The target is a CRISPR-associated protein from Bacillota.

Target sequence: MFINFSNHPSVRWSAEQTAAAMKFGDIADVPFPDVPAGADTAAVSGLADEYCARILDLRADAVLVQGEMSLSFAVAGRLQRNGVAVLCACSERVCETSVLDDGSTERRSVFRFVRFRRYPLLV

Starting minibinder: QKRLKFSSLSSEIVEAGLMMALRRLGESIDKVPKSERRSVLEDIVNGDPRLKKFFAERLLKAV

The predicted pose of the binder on its target:
């Protein structure tokens, strides 16, 4: 089972990202919660306990963890200590330049999925 | 309702899909000859309504 613990629903992923996740098994979303800016460390730790327990109950083989930084680290560390692979999605910015009808140029950027990367072991 | 065809899928997507489908059975993709993988995946997916919906919505943009 591959668990998507991020704010990017798996239904909206590119085919490339979907295929990369499928190698770990079925894909299930656990939406990443909003973490209020005023939340203290104890509140973040409580959220991390709750979400880690939920993800482990789903018997995850791999988990994409990508969202608010403090909760992401707290969950990733707990999952790693339980022997679960923790990943982030790596994308690259691809810039396109086009010439408009009036002769001016437009620059736009899109993000393209490159790979999942395993989190380094958190100490 | 209609049977999905996978001729438009890359071999990488076919292999990833077959790995996902076979994992439920505890089977390895290495037991399926490369020439058969697309047709085997097609049969598995079309025989499972949940997999059929997943492939139609996420990997096949038929509309």
């Amino acid at each position: 089972m591959f668990i998507n613990f991020s704010n990017h629903p798996s239904v909206r992923w590119s085919a490339e990202q979907t295929a990369a996740a499928m190698k770990f098994g079925d894909i299930a979303d656990v939406p990443f919660p909003d973490v209020p800016a005023g939340a203290d460390t104890a509140a973040v730790s409580g959220l991390a306990d709750e979400y880690c327990a939920r993800i482990l109950d789903l018997r995850a083989d791999a988990v994409l963890v990508q969202g608010e930084m403090s909760l992401s680290f707290a969950v990733a560390g707990r999952l790693q200590r339980n022997g679960v692979a923790v990943l982030c999605a790596c994308s690259e910015r691809v810039c396109e330049t086009s010439v408009l009808d009036d002769g001016s140029t437009e620059r736009r950027s899109v993000f393209r999925f490159v790979r999942f990367r395993r989190y380094p072991l958190l100490v | 309702q209609k049977r999905l065809k996978f001729s438009s899928l890359s071999s990488e997507i076919v292999e990833a899909g077959l790995m996902m489908a076979l994992r439920r059975l505890g089977e390895s993709i290495d037991k399926v000859p490369k020439s058969e993988r697309r047709s085997v995946l097609e049969d598995i997916v079309n025989g499972d309504p949940r997999l059929k919906k997943f492939f139609a919505e996420r990997l096949l943009k038929a509309v």

Every structure here is a prediction, and every effect on binding comes from a calculation rather than an experiment.

## Candidate 1: R58->T

Binder R58 sits in a loop, where it hydrogen-bonds to target S10 and rests against S10 and V11. Can R58->T do that job with a small hydroxyl side chain?

Predicted affinity decreases sharply, and the binder can no longer be placed reliably on the target. Threonine can form hydrogen bonds, but it probably lacks the reach of arginine. The starting sequence remains the working design.

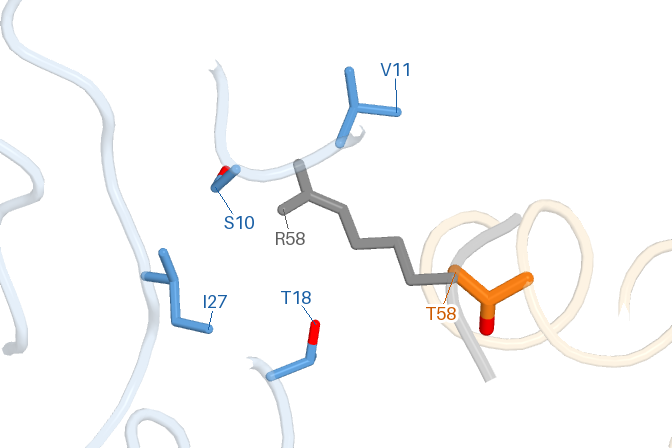
R58->T is overlaid on the earlier pose, with the old side chain in gray, the new one in orange, and target S10, V11, T18 and I27 in blue. Dashes in these pictures mark polar contacts in a single prediction; the text counts only contacts that most of the models share.

## Candidate 2: G17->N

G17, in the binder's first helix, only grazes target M22. What happens when G17->N gives this position a side chain?

The candidate ranks far worse, and its binding geometry is uncertain. Glycine may let the helix lie close to the target, where asparagine would crowd a polar amide against the nonpolar M22.

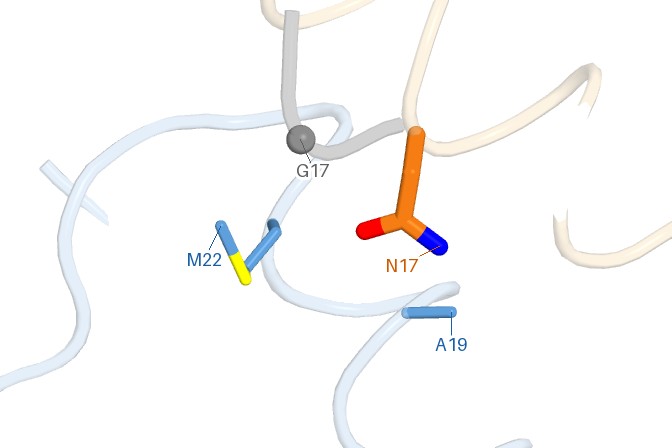
G17->N is shown beside target A19 and M22.

## Candidate 3: R23->M

Farther along the first helix, binder R23 lies against target F24 and hydrogen-bonds to its backbone. How does R23->M, still long and flexible but uncharged, compare?

There is a large decrease in predicted affinity, with no dependable model of the complex. Methionine cannot donate a side-chain hydrogen bond, which suggests that arginine's charged tip matters as well as its length.

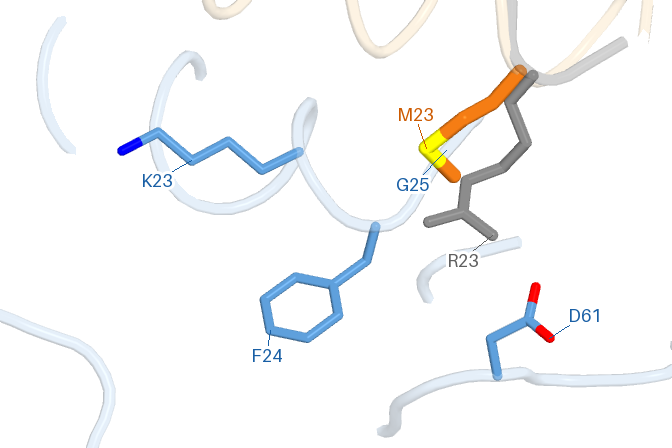
R23->M is superimposed on the earlier pose near target K23, F24, G25 and D61.

## Candidate 4: R24->N

Binder R24, also in the first helix, forms a salt bridge with target D26. Does a neutral polar group serve here, as in R24->N?

This replacement ranks far worse and leaves the binder's placement unresolved. Asparagine is shorter and has no positive charge to offer the aspartate, so losing the salt bridge is the likely cause.

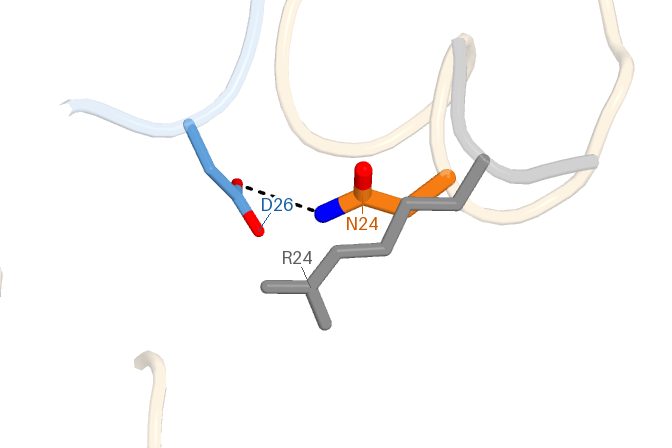
R24->N appears with target D26.

## Candidate 5: F55->L

In the binder's third helix, F55 leans on target M22. F55->L keeps the position hydrophobic while removing the ring, so which way does the prediction move?

Predicted affinity decreases, though less steeply than with the earlier replacements. The new contacts cannot be read with confidence. Leucine may fill the space beside M22, or within the binder itself, less well than phenylalanine.

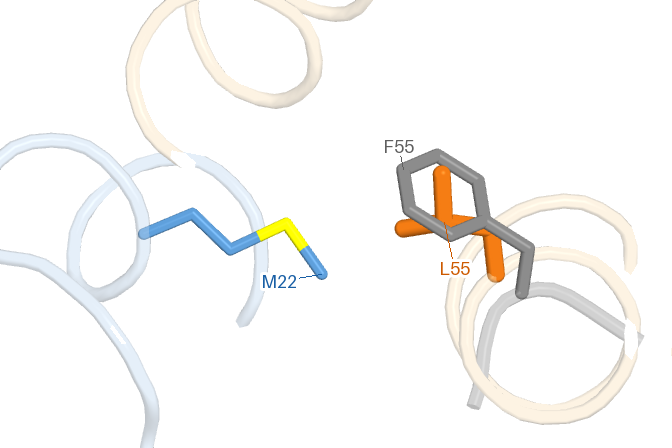
F55->L is drawn next to target M22.

## Candidate 6: L59->S

Binder loop residue L59 makes nonpolar contact with target A15, T18 and M22. What follows when L59->S makes it small and polar?

The candidate ranks better and becomes the working design. S59 only brushes target A15, but contacts shift elsewhere: binder I13 now meets target A15, binder A16 meets target M22, and binder E57 meets target V11. Meanwhile, binder F54 loses its contact with target T18, and binder F55 eases away from target M22. The smaller residue may allow the whole binder to settle into a more favorable position.

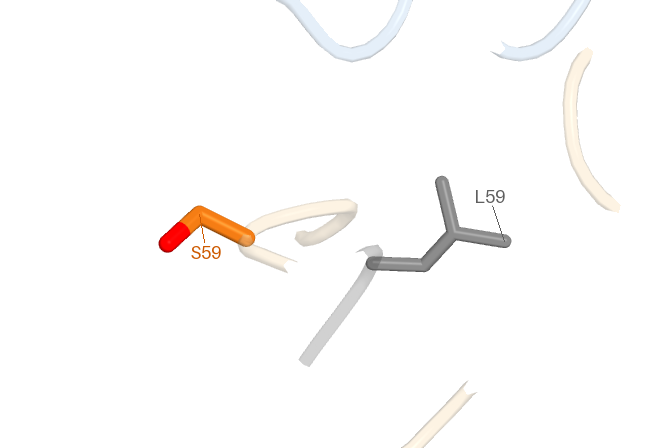
L59->S is shown with the old binder laid onto the new pose.

## Candidate 7: R58->N

With S59 beside it, binder R58 still hydrogen-bonds to target S10 and touches V11. Can the amide of R58->N take over?

Predicted affinity decreases greatly, and no trustworthy arrangement of the two proteins emerges. Like threonine, asparagine is polar but short and neutral, so hydrogen-bonding ability alone seems insufficient.

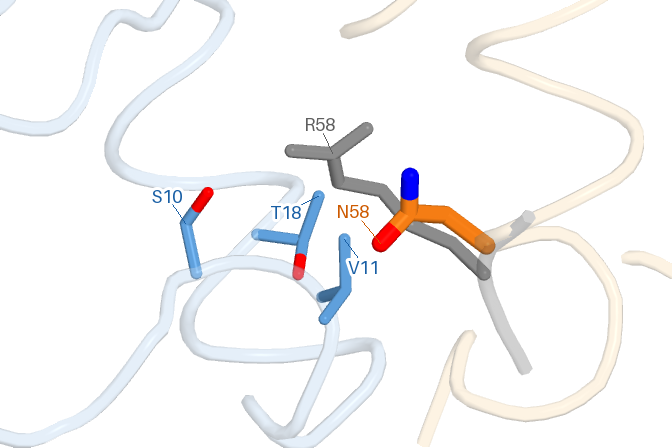
R58->N is overlaid on the earlier pose beside target S10, V11 and T18.

## Candidate 8: I13->Q

I13, in the first helix of the working design, rests on target A15. How does the longer, polar side chain of I13->Q fare?

It ranks far worse, and the model is too uncertain to assign new contacts. The methyl group of target A15 offers an amide no hydrogen-bond partner, so this spot probably prefers a nonpolar residue.

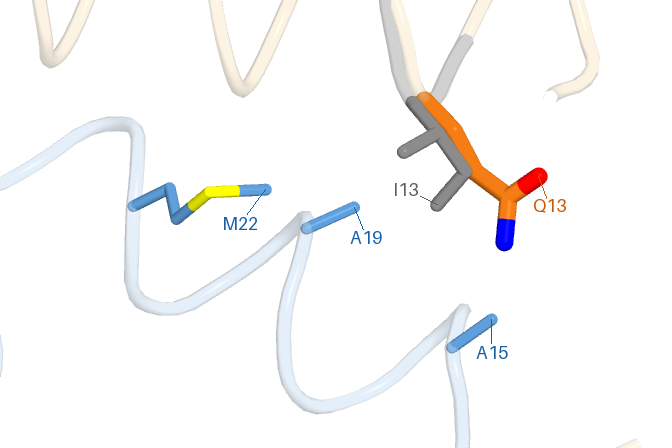
I13->Q is placed on the earlier pose with target A15, A19 and M22.

## Candidate 9: R23->Y

In the working design, binder R23 still lies against target F24, although the backbone hydrogen bond is not evident. What does R23->Y achieve with an aromatic ring and a hydroxyl?

The result is a steep decrease in predicted affinity, without a well-defined complex. Tyrosine and methionine both offer packing surface, yet neither substitutes for arginine. A positive charge on a flexible arm may be what suits this end of the target helix.

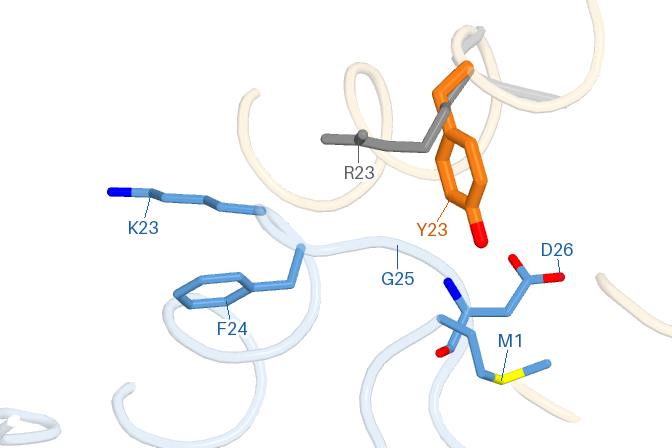
R23->Y is superimposed on the earlier pose among target M1, K23, F24, G25 and D26.

## Candidate 10: R58->M

Binder R58 reaches from its loop to hydrogen-bond with target S10 and contact V11. Is a long, unbranched side chain enough, as R58->M provides?

The candidate ranks far worse, and where it sits is unclear. Methionine could plausibly cover V11, but it cannot donate a hydrogen bond to S10. Together with threonine and asparagine, it suggests that the position needs reach and a polar, perhaps charged, tip at once.

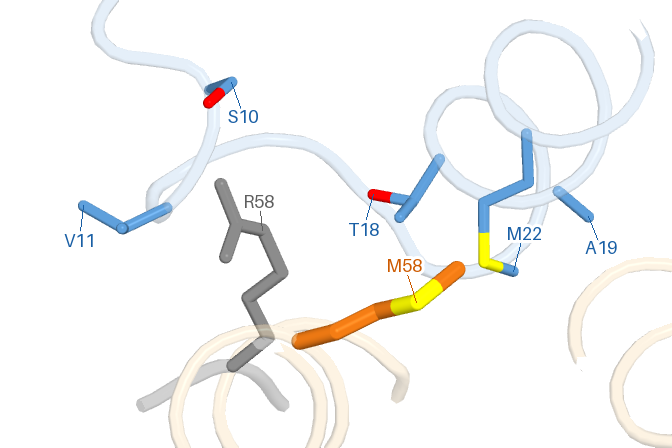
R58->M is laid onto the earlier pose near target S10, V11, T18, A19 and M22.

## Candidate 11: M20->D

From the first helix, binder M20 lies across target M22, G25 and D26. What is the effect of putting a short acidic residue there with M20->D?

Predicted affinity decreases by a wide margin, and the binder finds no convincing placement. Aspartate gives up methionine's long nonpolar surface, and repulsion from target D26 may add to the cost.

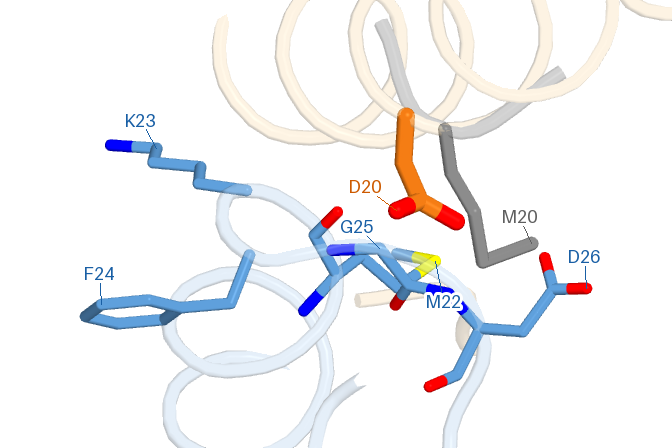
M20->D is overlaid on the earlier pose alongside target M22, K23, F24, G25 and D26.

## Candidate 12: F55->W

Binder F55, in the third helix, now has only glancing contact with target M22. How does the larger ring system of F55->W change things?

This version ranks far worse and yields no reliable contacts. Since the smaller leucine also lowers predicted affinity in the starting design, the position seems to favor phenylalanine's size and shape. Its slight target contact does not explain so large an effect, and packing within the binder may be involved.

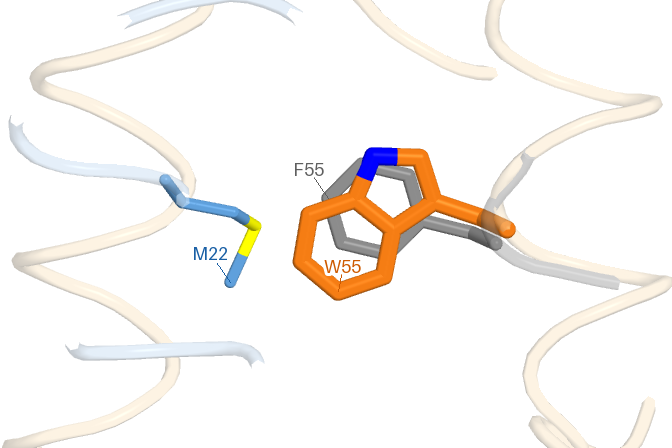
F55->W is set onto the earlier pose beside target M22.

## Candidate 13: I13->V

Binder I13 contacts target A15 from the first helix. What comes of I13->V, which keeps a branched nonpolar side chain but trims a carbon?

Predicted affinity increases, and V13 joins S59 in the working design. Valine lightly touches target A15, A19 and M22. Set against the glutamine result, this suggests that a compact hydrophobic residue fits this face of the target helix well.

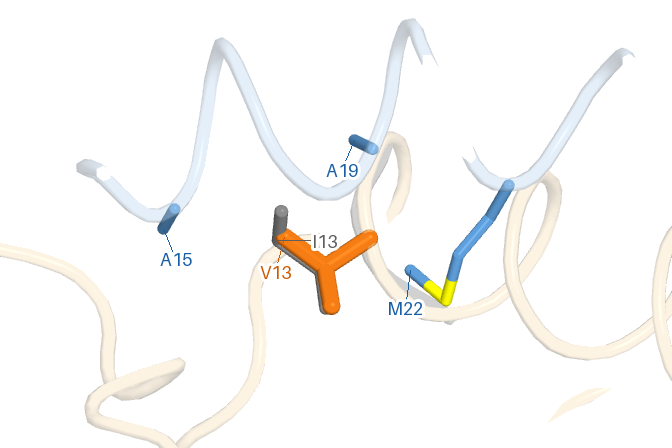
I13->V is shown with target A15, A19 and M22.

## Candidate 14: M20->Q

Binder M20 continues to span target M22, G25 and D26. Can M20->Q, similar in length and uncharged, occupy the same place?

The candidate ranks far worse, with its position on the target in doubt. Glutamine shares aspartate's polarity but not its charge, so the simplest reading of both results is that this patch favors a nonpolar side chain.

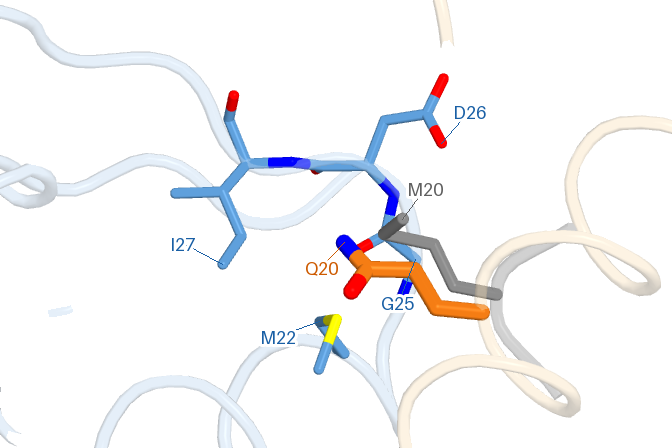
M20->Q is superimposed on the earlier pose with target M22, G25, D26 and I27.

## Candidate 15: Q1->M

Q1, in the loop at the binder's N-terminus, has no lasting contact with the target. Does making it hydrophobic with Q1->M matter?

Predicted affinity is essentially unchanged, so the working design keeps Q1. The methionine makes no steady target contact either. The hydrogen bond from binder R23 to the backbone of target F24 is lost in this model, but it comes and goes between models and seems not to be decisive alone.

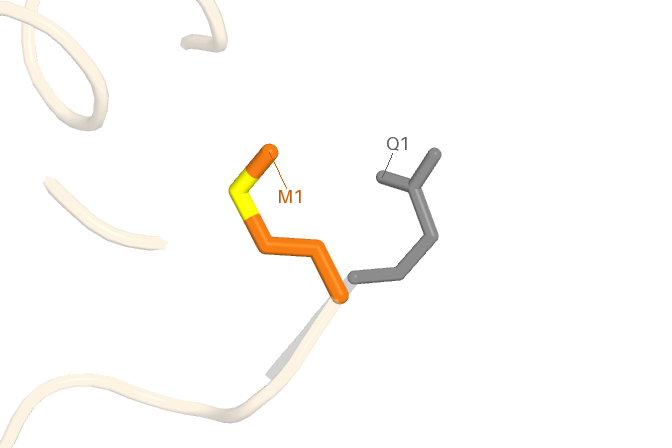
Q1->M is shown with no target residue near enough to draw.

## Candidate 16: D48->S

Binder D48 lies in a loop and does not consistently touch the target. What happens when D48->S removes its negative charge?

The candidate ranks about the same, and the replacement is not carried forward. Serine likewise stays out of the interface, which probably explains the indifference.

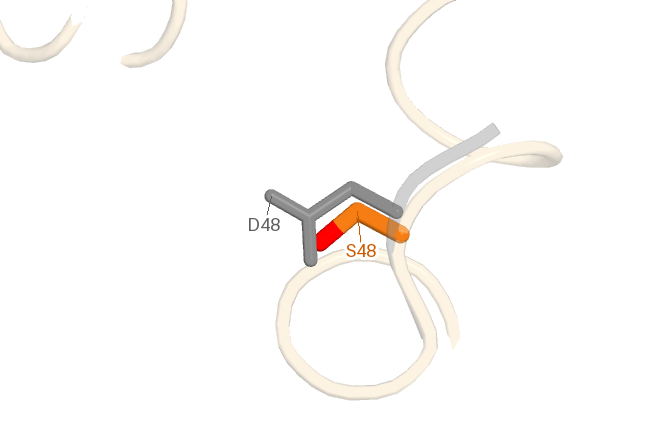
D48->S appears in close-up, with no target residue in range.

## Candidate 17: L25->K

Binder L25 follows R23 and R24 in the first helix but has no stable target contact of its own. How does L25->K, trading a hydrophobic group for a positive charge, turn out?

Predicted affinity increases, and K25 enters the working design. Lysine makes no persistent target contact, so the contacts do not explain the gain. It might suit a solvent-facing position better than leucine or improve the electrostatics at a distance, but both ideas are conjecture.

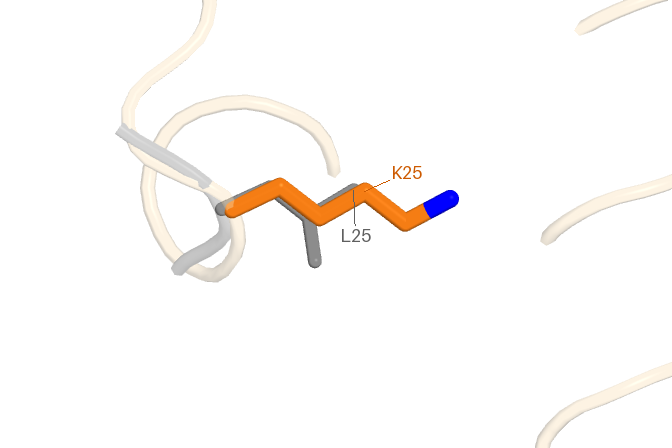
L25->K is drawn with no target residue close by.

## Candidate 18: R58->F

Binder R58 retains its hydrogen bond to target S10 and its contact with V11. Can the flat ring of R58->F stand in for arginine's flat guanidinium group?

It ranks far worse and gives no credible bound arrangement, so R58 stays. Phenylalanine supplies bulk without charge or a hydrogen-bond donor, again pointing to a need for both reach and a polar tip.

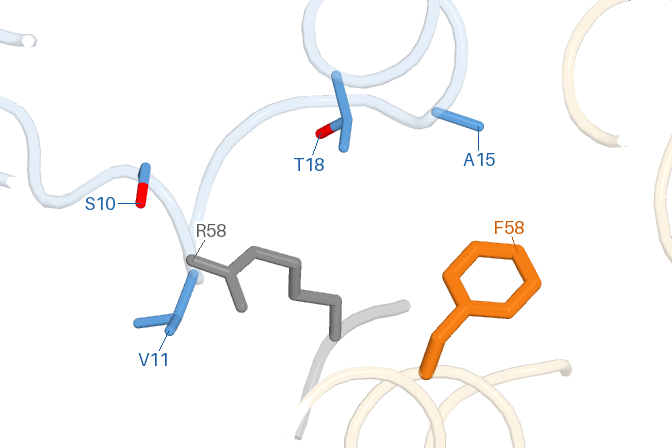
R58->F is overlaid on the earlier pose near target S10, V11, A15 and T18.

## What the target wants

The best design overall is: QKRLKFSSLSSEVVEAGLMMALRRKGESIDKVPKSERRSVLEDIVNGDPRLKKFFAERSLKAV

It carries I13->V/L25->K/L59->S, ranks far better than the starting design, and has a confidently predicted interface.

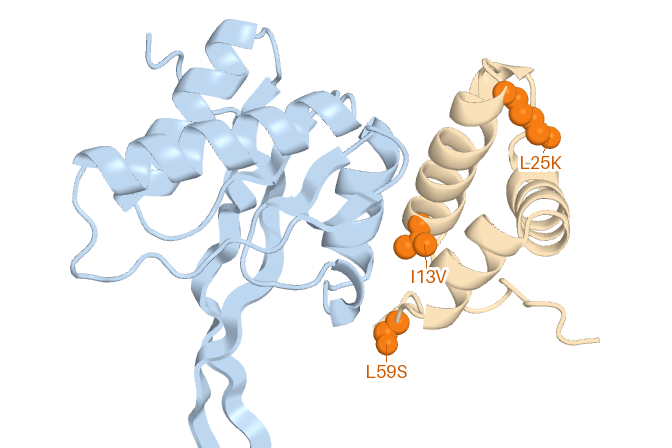
The whole final complex shows the target in pale blue and the binder in pale orange, with the side chains of I13->V/L25->K/L59->S as orange spheres.

The predictions favor a close, nonpolar fit around target M22. On the binder's first helix, compact V13 meets target A15, A16 nestles against target A19, M22 and K23, and M19 lies along target K23. Binder M20 covers target M22, G25 and D26, while F54 reaches from the third helix to target M22 and I27.

Around that center, they favor arginines. Binder R24 forms a salt bridge with target D26, binder R23 lies against target F24, and binder R58 hydrogen-bonds to target S10 while sharing target V11 with binder E57. Serine is preferred to leucine at binder position 59, and in the final model it is binder L60 that contacts target A15 and T18. Outside the interface, lysine is favored at binder position 25 for reasons that remain unclear.

The predictions disfavor polar side chains at binder positions 13 and 20, asparagine in place of G17, and either leucine or tryptophan in place of F55. They also strongly disfavor every neutral replacement tried for R23, R24 or R58.